Mutations in a minibinder against Crocus vernus mannose-specific lectin 3

The target is a bulb-type lectin domain of mannose-specific lectin 3 from Crocus vernus: RNVLFSSQVMYDNAQLATRDYSLVMRDDCNLVLTKGSKTNIVWESGTSGRGQHCFMRLGHSGELDITDDRLNTVFVSNTVGQEGDYVLILQINGQAVVYGPAVWST

The starting design is a 65-residue minibinder: MSLLEKLKKIFEEKGFKAYVWISDYKGKIRSNLIIIDMKTDGVIWIQIDEKGKIKIPADPPKKEI

Structure prediction before any mutation:
């Protein structure tokens, strides 16, 4: 599985995978993208240890957030678009990309 | 089997990755098909809205995390 739909969550070491890329919502509260092995981190949210039982969610604004079990927000992507349906895709090129309604610019 | 589920099977038989789902936001129920070309990262997203109208939700503005 290489997609996550808006309103879906990942937690407890759940992952998206494509080729040798893996995007994992680790149980240490860090969202981690690896290539080849679990130790080859190519991107991370940098939130290890910042909460308990953290979950990652793709919202209907296209924003990705990580929330702990006290409902504190520990990470936001700050990527806001129109309200609607969004899909996070882990691509074969190793990018995790959010698709959705048209964006606008300032 | 819905039209989008039939299309999903056809594209899967041709080697694409495809997903069908129902989305419900603010009481508006939409049917969705996404087709991913696993050779190029090309994406086609087809939606049937609550009024039965076929939409392509947007040209994909690629947003990375």
């Amino acid at each position: 599985r290489n997609v996550l739909f808006s309103s879906q969550v990942m937690y407890d070491n759940a992952q998206l995978a494509t080729r040798d890329y893996s995007l994992v919502m680790r149980d240490d509260c860090n969202l981690v993208l690896t290539k080849g092995s679990k130790t080859n981190i190519v991107w991370e949210s940098g939130t290890s240890g910042r909460g308990q039982h953290c979950f990652m969610r793709l919202g209907h604004s296209g924003e990705l957030d990580i929330t702990d079990d006290r409902l504190n927000t520990v990470f936001v992507s700050n990527t806001v678009g129109q309200e609607g349906d969004y899909v996070l895709i882990l691509q074969i090129n190793g990018q995790a990309v959010v698709y959705g309604p048209a964006v606008w610019s300032t | 089997m819905s039209l989008l589920e039939k299309l999903k099977k056809i594209f899967e038989e041709k080697g694409f990755k495809a997903y069908v789902w129902i989305s419900d936001y603010k009481g508006k129920i939409r049917s969705n098909l996404i087709i991913i070309d696993m050779k190029t990262d090309g994406v086609i997203w087809i939606q049937i809205d609550e009024k039965g109208k076929i939409k392509i939700p947007a040209d994909p503005p690629k947003k990375e995390i």

The site consists of target strands and their connecting loops. Binder Y19, W21, I34, I36, V43 and W45 cover a largely hydrophobic surface that includes target V3, F5, V87, I89 and Y99. Polar binder residues meet the acidic target pair E83 and D85, and the binder's last strand pairs with the target backbone at V98. All structures and binding outcomes here are computed predictions, and none is an experimental measurement.

Each candidate mutates the best design so far, and a mutation is carried forward only if predicted binding improves.

The first candidate is Q47N, in the binder's third strand, where the glutamine hydrogen-bonds to target D85. The mutation is predicted to make the binder less sticky toward the target. The shorter asparagine scarcely reaches D85, and packing against target V87 and I89 is reduced. The cost may lie in these wider changes more than in the missing bond.

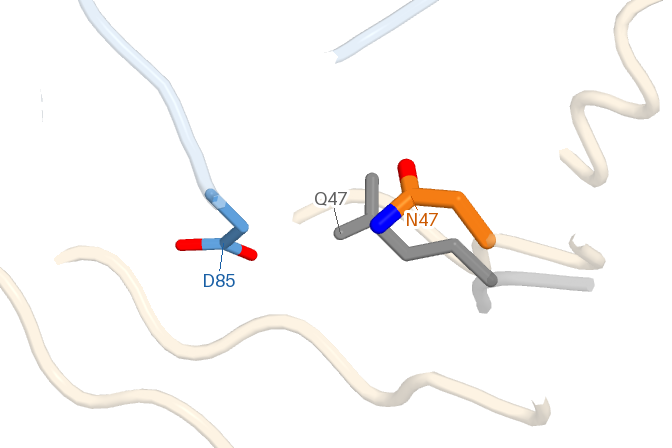
Q47N beside target D85, with the old side chain in gray, the new one in orange and target residues in blue. Only one of the repeated predictions is pictured each time, with dashes for its possible hydrogen bonds; the text follows the consensus of the predictions, so the two can differ.

D41G removes a third-strand side chain that rests against target Q91 and I92 and hydrogen-bonds to the backbone of I92 and N93. The model estimates that binding diminishes. Glycine only grazes I92, the binder shifts, and binder K26 loses its salt bridge to target E83. The aspartate probably anchors the binder to this target loop.

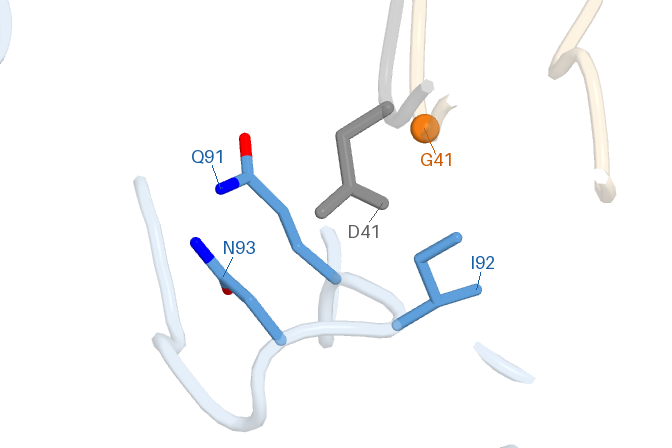
D41G with target Q91, I92 and N93.

K62F replaces a fifth-strand lysine that lies against target V97 and Y99. Predicted binding is on par with that of the starting design. The phenylalanine contacts target T79, Y86, V98 and V103 and takes over the backbone bond to V98 from binder K63, apparently exchanging one arrangement for an equivalent one.

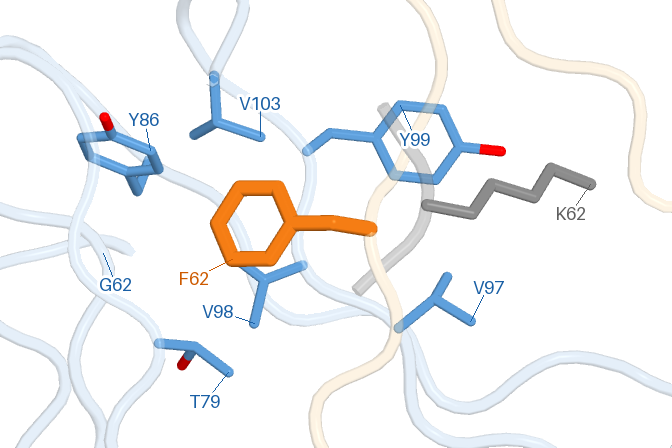
K62F among target T79, Y86, V97, V98, Y99 and V103.

M38K changes a loop methionine in contact with target I92. The resulting binder is expected to grip the target less firmly. Lysine makes little contact with I92, and binder W21 and I34 both lose target V87. A charged tip probably suits this hydrophobic spot poorly.

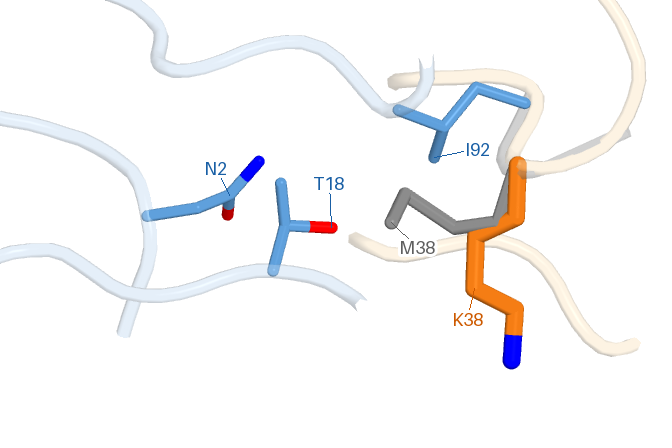
M38K near target N2, T18 and I92.

K17E reverses the charge of a first-strand residue that leans on target N2. This variant is predicted to be a far weaker binder. Glutamate hardly meets N2, and binder Y19 loses its hydrogen bonds to that residue. The reversal may unsettle the binder's hold on the target's N-terminus.

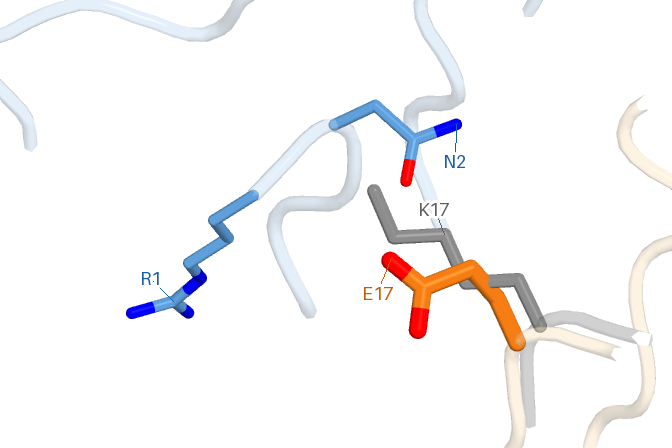
K17E beside target R1 and N2.

K63M alters a fifth-strand lysine that touches target T79 and forms a backbone hydrogen bond with V98. The modelled binder becomes stickier toward the target, making this the best design so far. Methionine keeps those interactions and adds target V80, a nonpolar contact that may contribute to the gain.

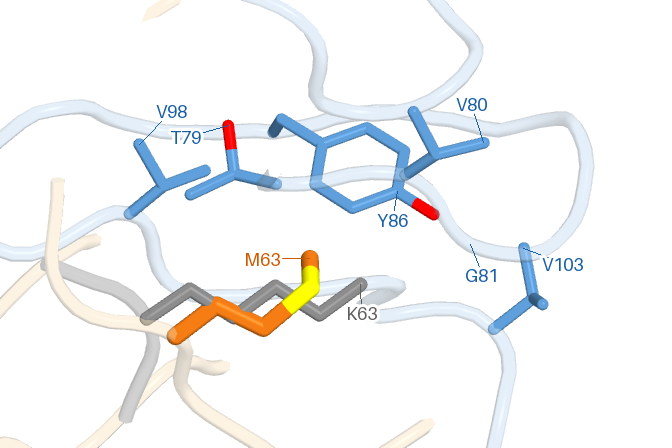
K63M with target T79, V80 and V98.

T40V, made on the K63M design, changes a loop threonine that only brushes target I92. The model estimates reduced binding. Valine is just as peripheral, so local contacts do not explain the result. Farther away, binder Y19 loses its bond to the backbone of target N2.

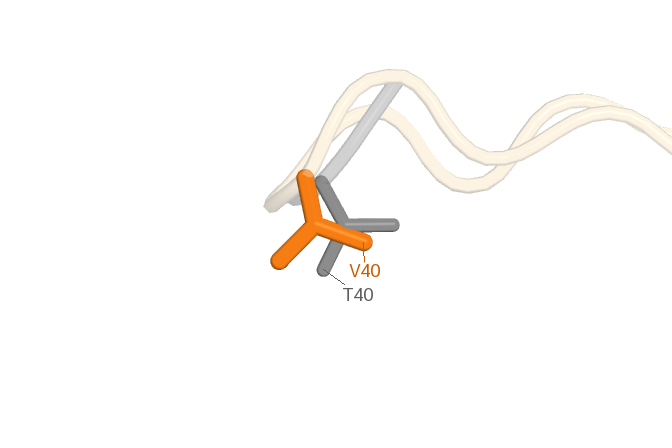
T40V, with no target residue close enough to be drawn.

D41V replaces the aspartate that bonds to the backbone of target I92 and N93. Computed binding is worse than that of the best design so far. Valine contacts target Q91 and N93 and bonds to Q91 through its backbone, but its side chain cannot accept hydrogen bonds. Together with D41G, this suggests that the carboxylate's bonds matter more than filling the space.

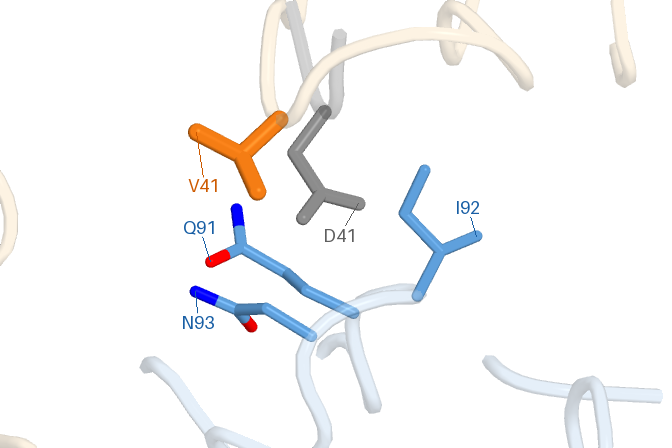
D41V with target Q91, I92 and N93.

Q47F puts an aromatic ring in place of the glutamine bonded to target D85. The resulting binder is predicted to grip just as firmly, although phenylalanine finds no lasting target contact. The bond to D85 therefore looks dispensable, and its loss alone is unlikely to explain Q47N.

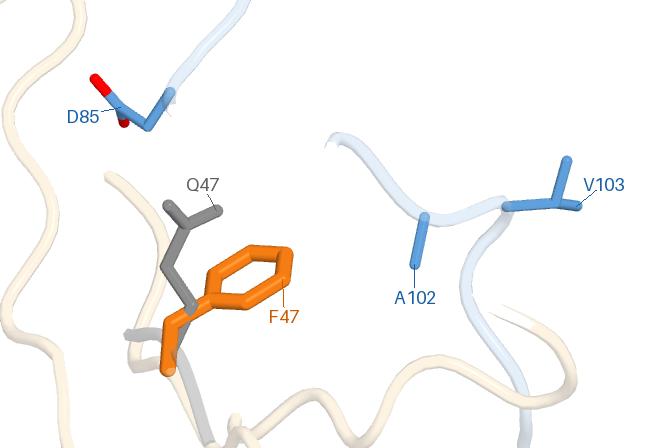
Q47F near target D85, A102 and V103.

S23N enlarges a first-strand serine that also hydrogen-bonds to target D85. The variant is modelled as a weaker binder. Asparagine retains a bond to D85 and adds bonds to target S6 and H60, while binder M63 loses target T79. Fitting the larger side chain may cost more than the added bonds return.

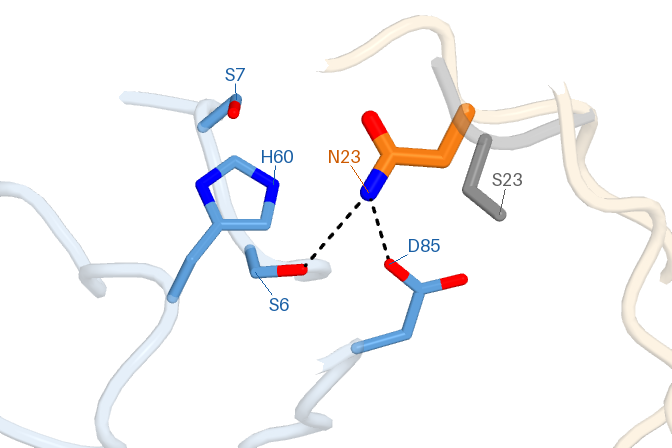
S23N among target S6, S7, H60 and D85.

M38K is next made on the K63M design, again replacing the methionine against target I92. The binder is predicted to become less sticky. Lysine only skims target R19 and I92, and binder W45 loses target V87. Both backgrounds thus point to a preference for a nonpolar residue here.

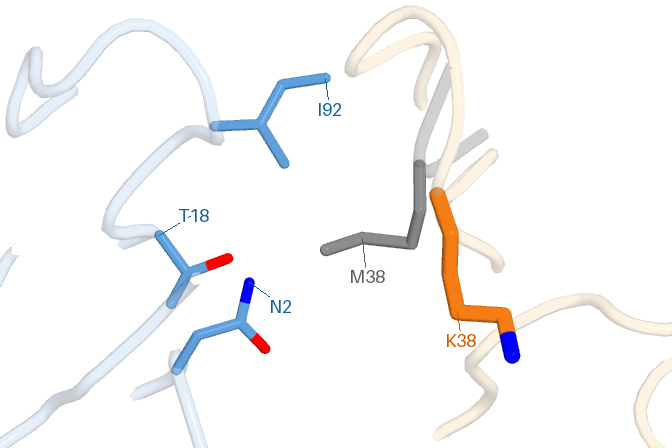
M38K with target N2, T18 and I92.

I36L changes the branching of a second-strand residue seated on target I89. The model estimates no appreciable change in binding. Leucine still covers I89, so either aliphatic shape seems to serve. Binder M38 loses target I92 here, which hints that the penalty for M38K involves more than that contact.

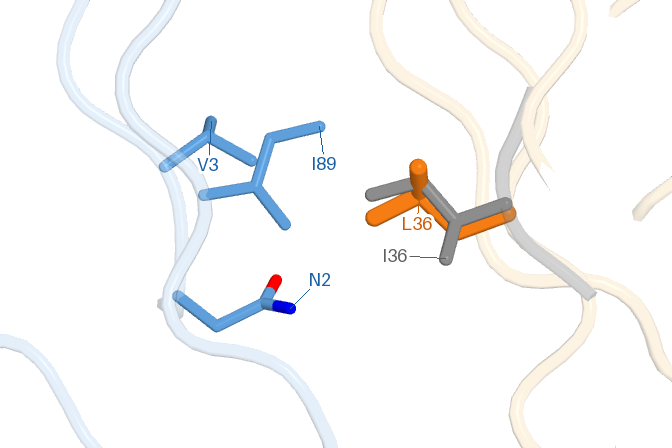
I36L near target N2, V3 and I89.

K17N replaces a lysine that, in the K63M design, only grazes target N2. Predicted binding is worse than that of the best design so far, even though asparagine gains a hydrogen bond to N2. With a neutral residue costly and an acidic one far more so, positive charge may matter here, although no salt bridge accounts for it.

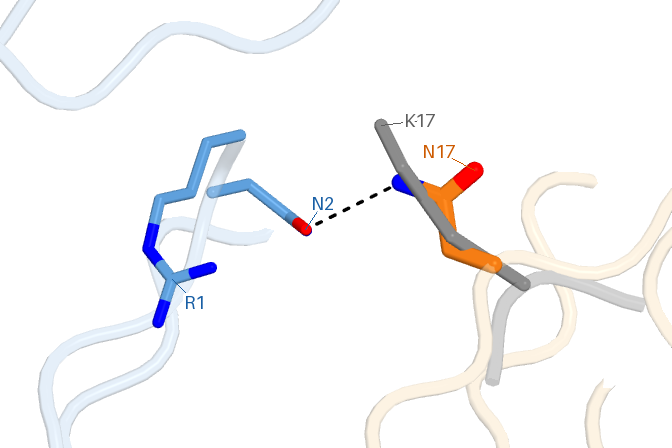
K17N beside target R1 and N2.

W21Y swaps the first-strand tryptophan lying against target F5 for a smaller aromatic residue. The resulting binder is expected to hold the target less firmly. Tyrosine keeps the F5 contact and bonds to the backbone of target S6, but the broader indole probably covers this hydrophobic surface better.

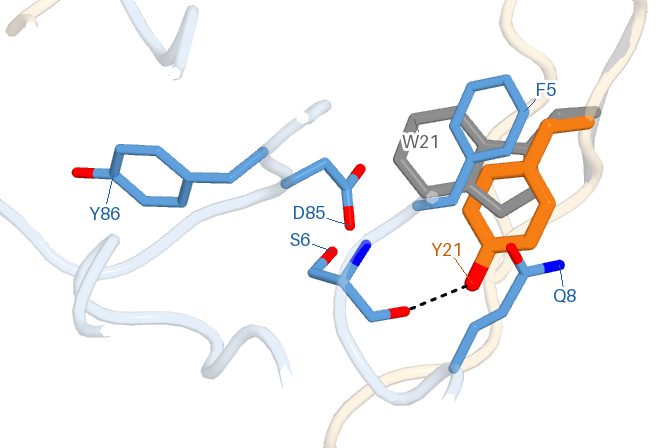
W21Y with target F5, S6, Q8, D85 and Y86.

P57I replaces a fourth-strand proline in marginal contact with target A102. The variant is predicted to be a stronger binder, and P57I is carried forward with K63M. Isoleucine makes no persistent target contact, so direct packing does not explain the gain. It may instead steady the strand, since β-branched residues favor that conformation and proline lacks a backbone NH.

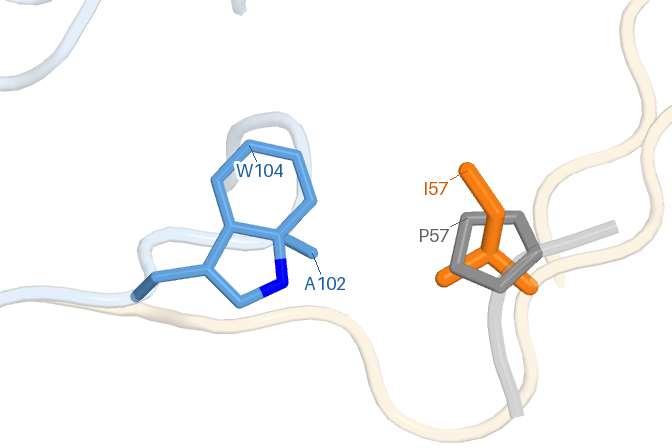
P57I near target A102 and W104.

M63K restores the original lysine in place of the methionine touching target T79 and V80. With P57I present, the modelled binder is about as sticky as before, so methionine stays. Lysine loses V80 but keeps T79 and the backbone bond to target V98. Methionine's advantage thus appears to depend on the rest of the design.

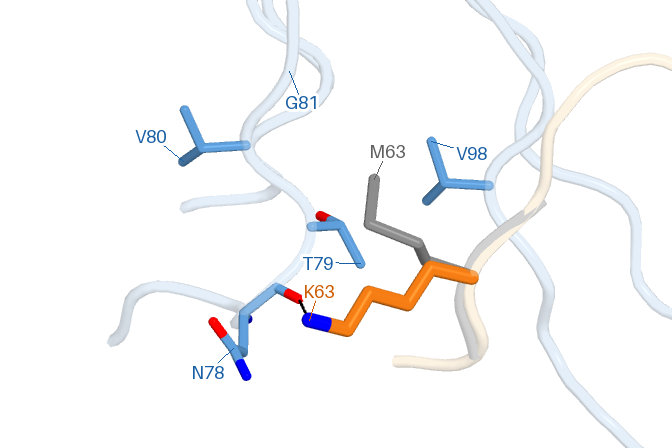
M63K with target T79, V80 and V98.

E64K reverses the charge of a fifth-strand glutamate that rests against target Q95 and hydrogen-bonds to it. The model estimates that binding improves, and the mutation is kept. Lysine stays against Q95 without the bond, while binder R30 and Q47 gain target W104 and binder W45 gains target A102. The benefit may therefore be indirect, through closer seating of the target's C-terminal segment.

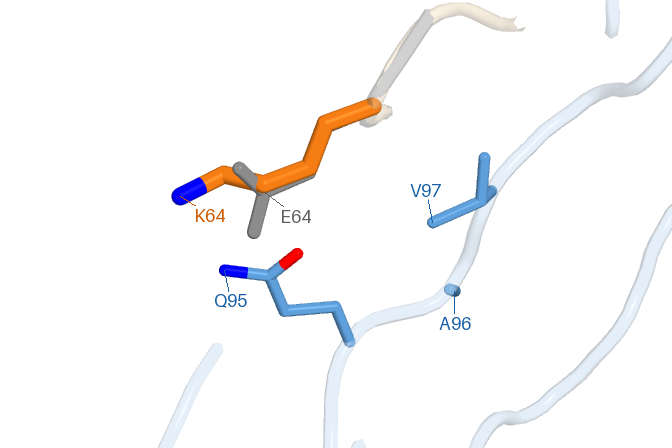
E64K beside target Q95, A96 and V97.

The best design overall carries P57I, K63M and E64K. Its interface is modelled with confidence, and it is predicted to bind far better than the starting design.

Its sequence is: MSLLEKLKKIFEEKGFKAYVWISDYKGKIRSNLIIIDMKTDGVIWIQIDEKGKIKIIADPPKMKI

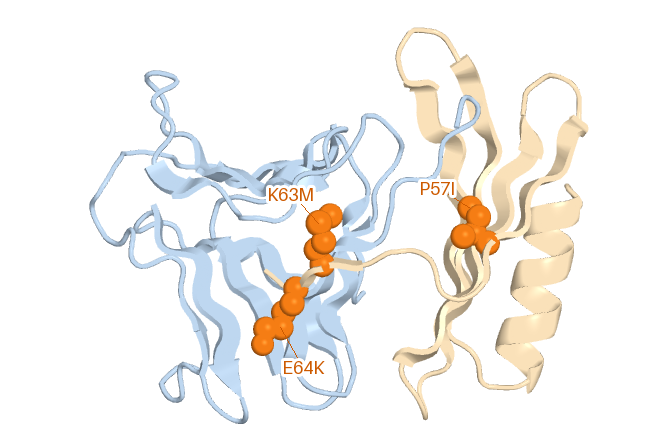
The final complex, with the target in pale blue, the binder in pale orange and the side chains that differ from the start as orange spheres.

For this target, the predictions favor a hydrophobic center with well-fitted polar residues around it. Binder Y19, W21 and W45 supply aromatic cover for target V3, F5, V87 and Y99, with tryptophan preferred to tyrosine at 21. Isoleucine or leucine at binder position 36 suits target I89, and methionine at 38 suits target I92. Around this center, the predictions favor aspartate at 41 for the backbone of target I92 and N93, a small serine at 23 beside target D85, and lysine at 17. Binder R30 forms a salt bridge with D85 but is untested.

Toward the binder's C-terminus, the predictions favor isoleucine over proline at 57 and lysine over glutamate at 64. Position 63 pairs with the backbone of target V98 as either methionine or lysine, with methionine at least as good. The changes to avoid, by these predictions, are above all an acidic residue at 17, followed by asparagine at 17, 23 or 47, tyrosine at 21, lysine at 38, valine at 40 and loss of the aspartate at 41. An added hydrogen bond is not in itself a sign of stronger predicted binding.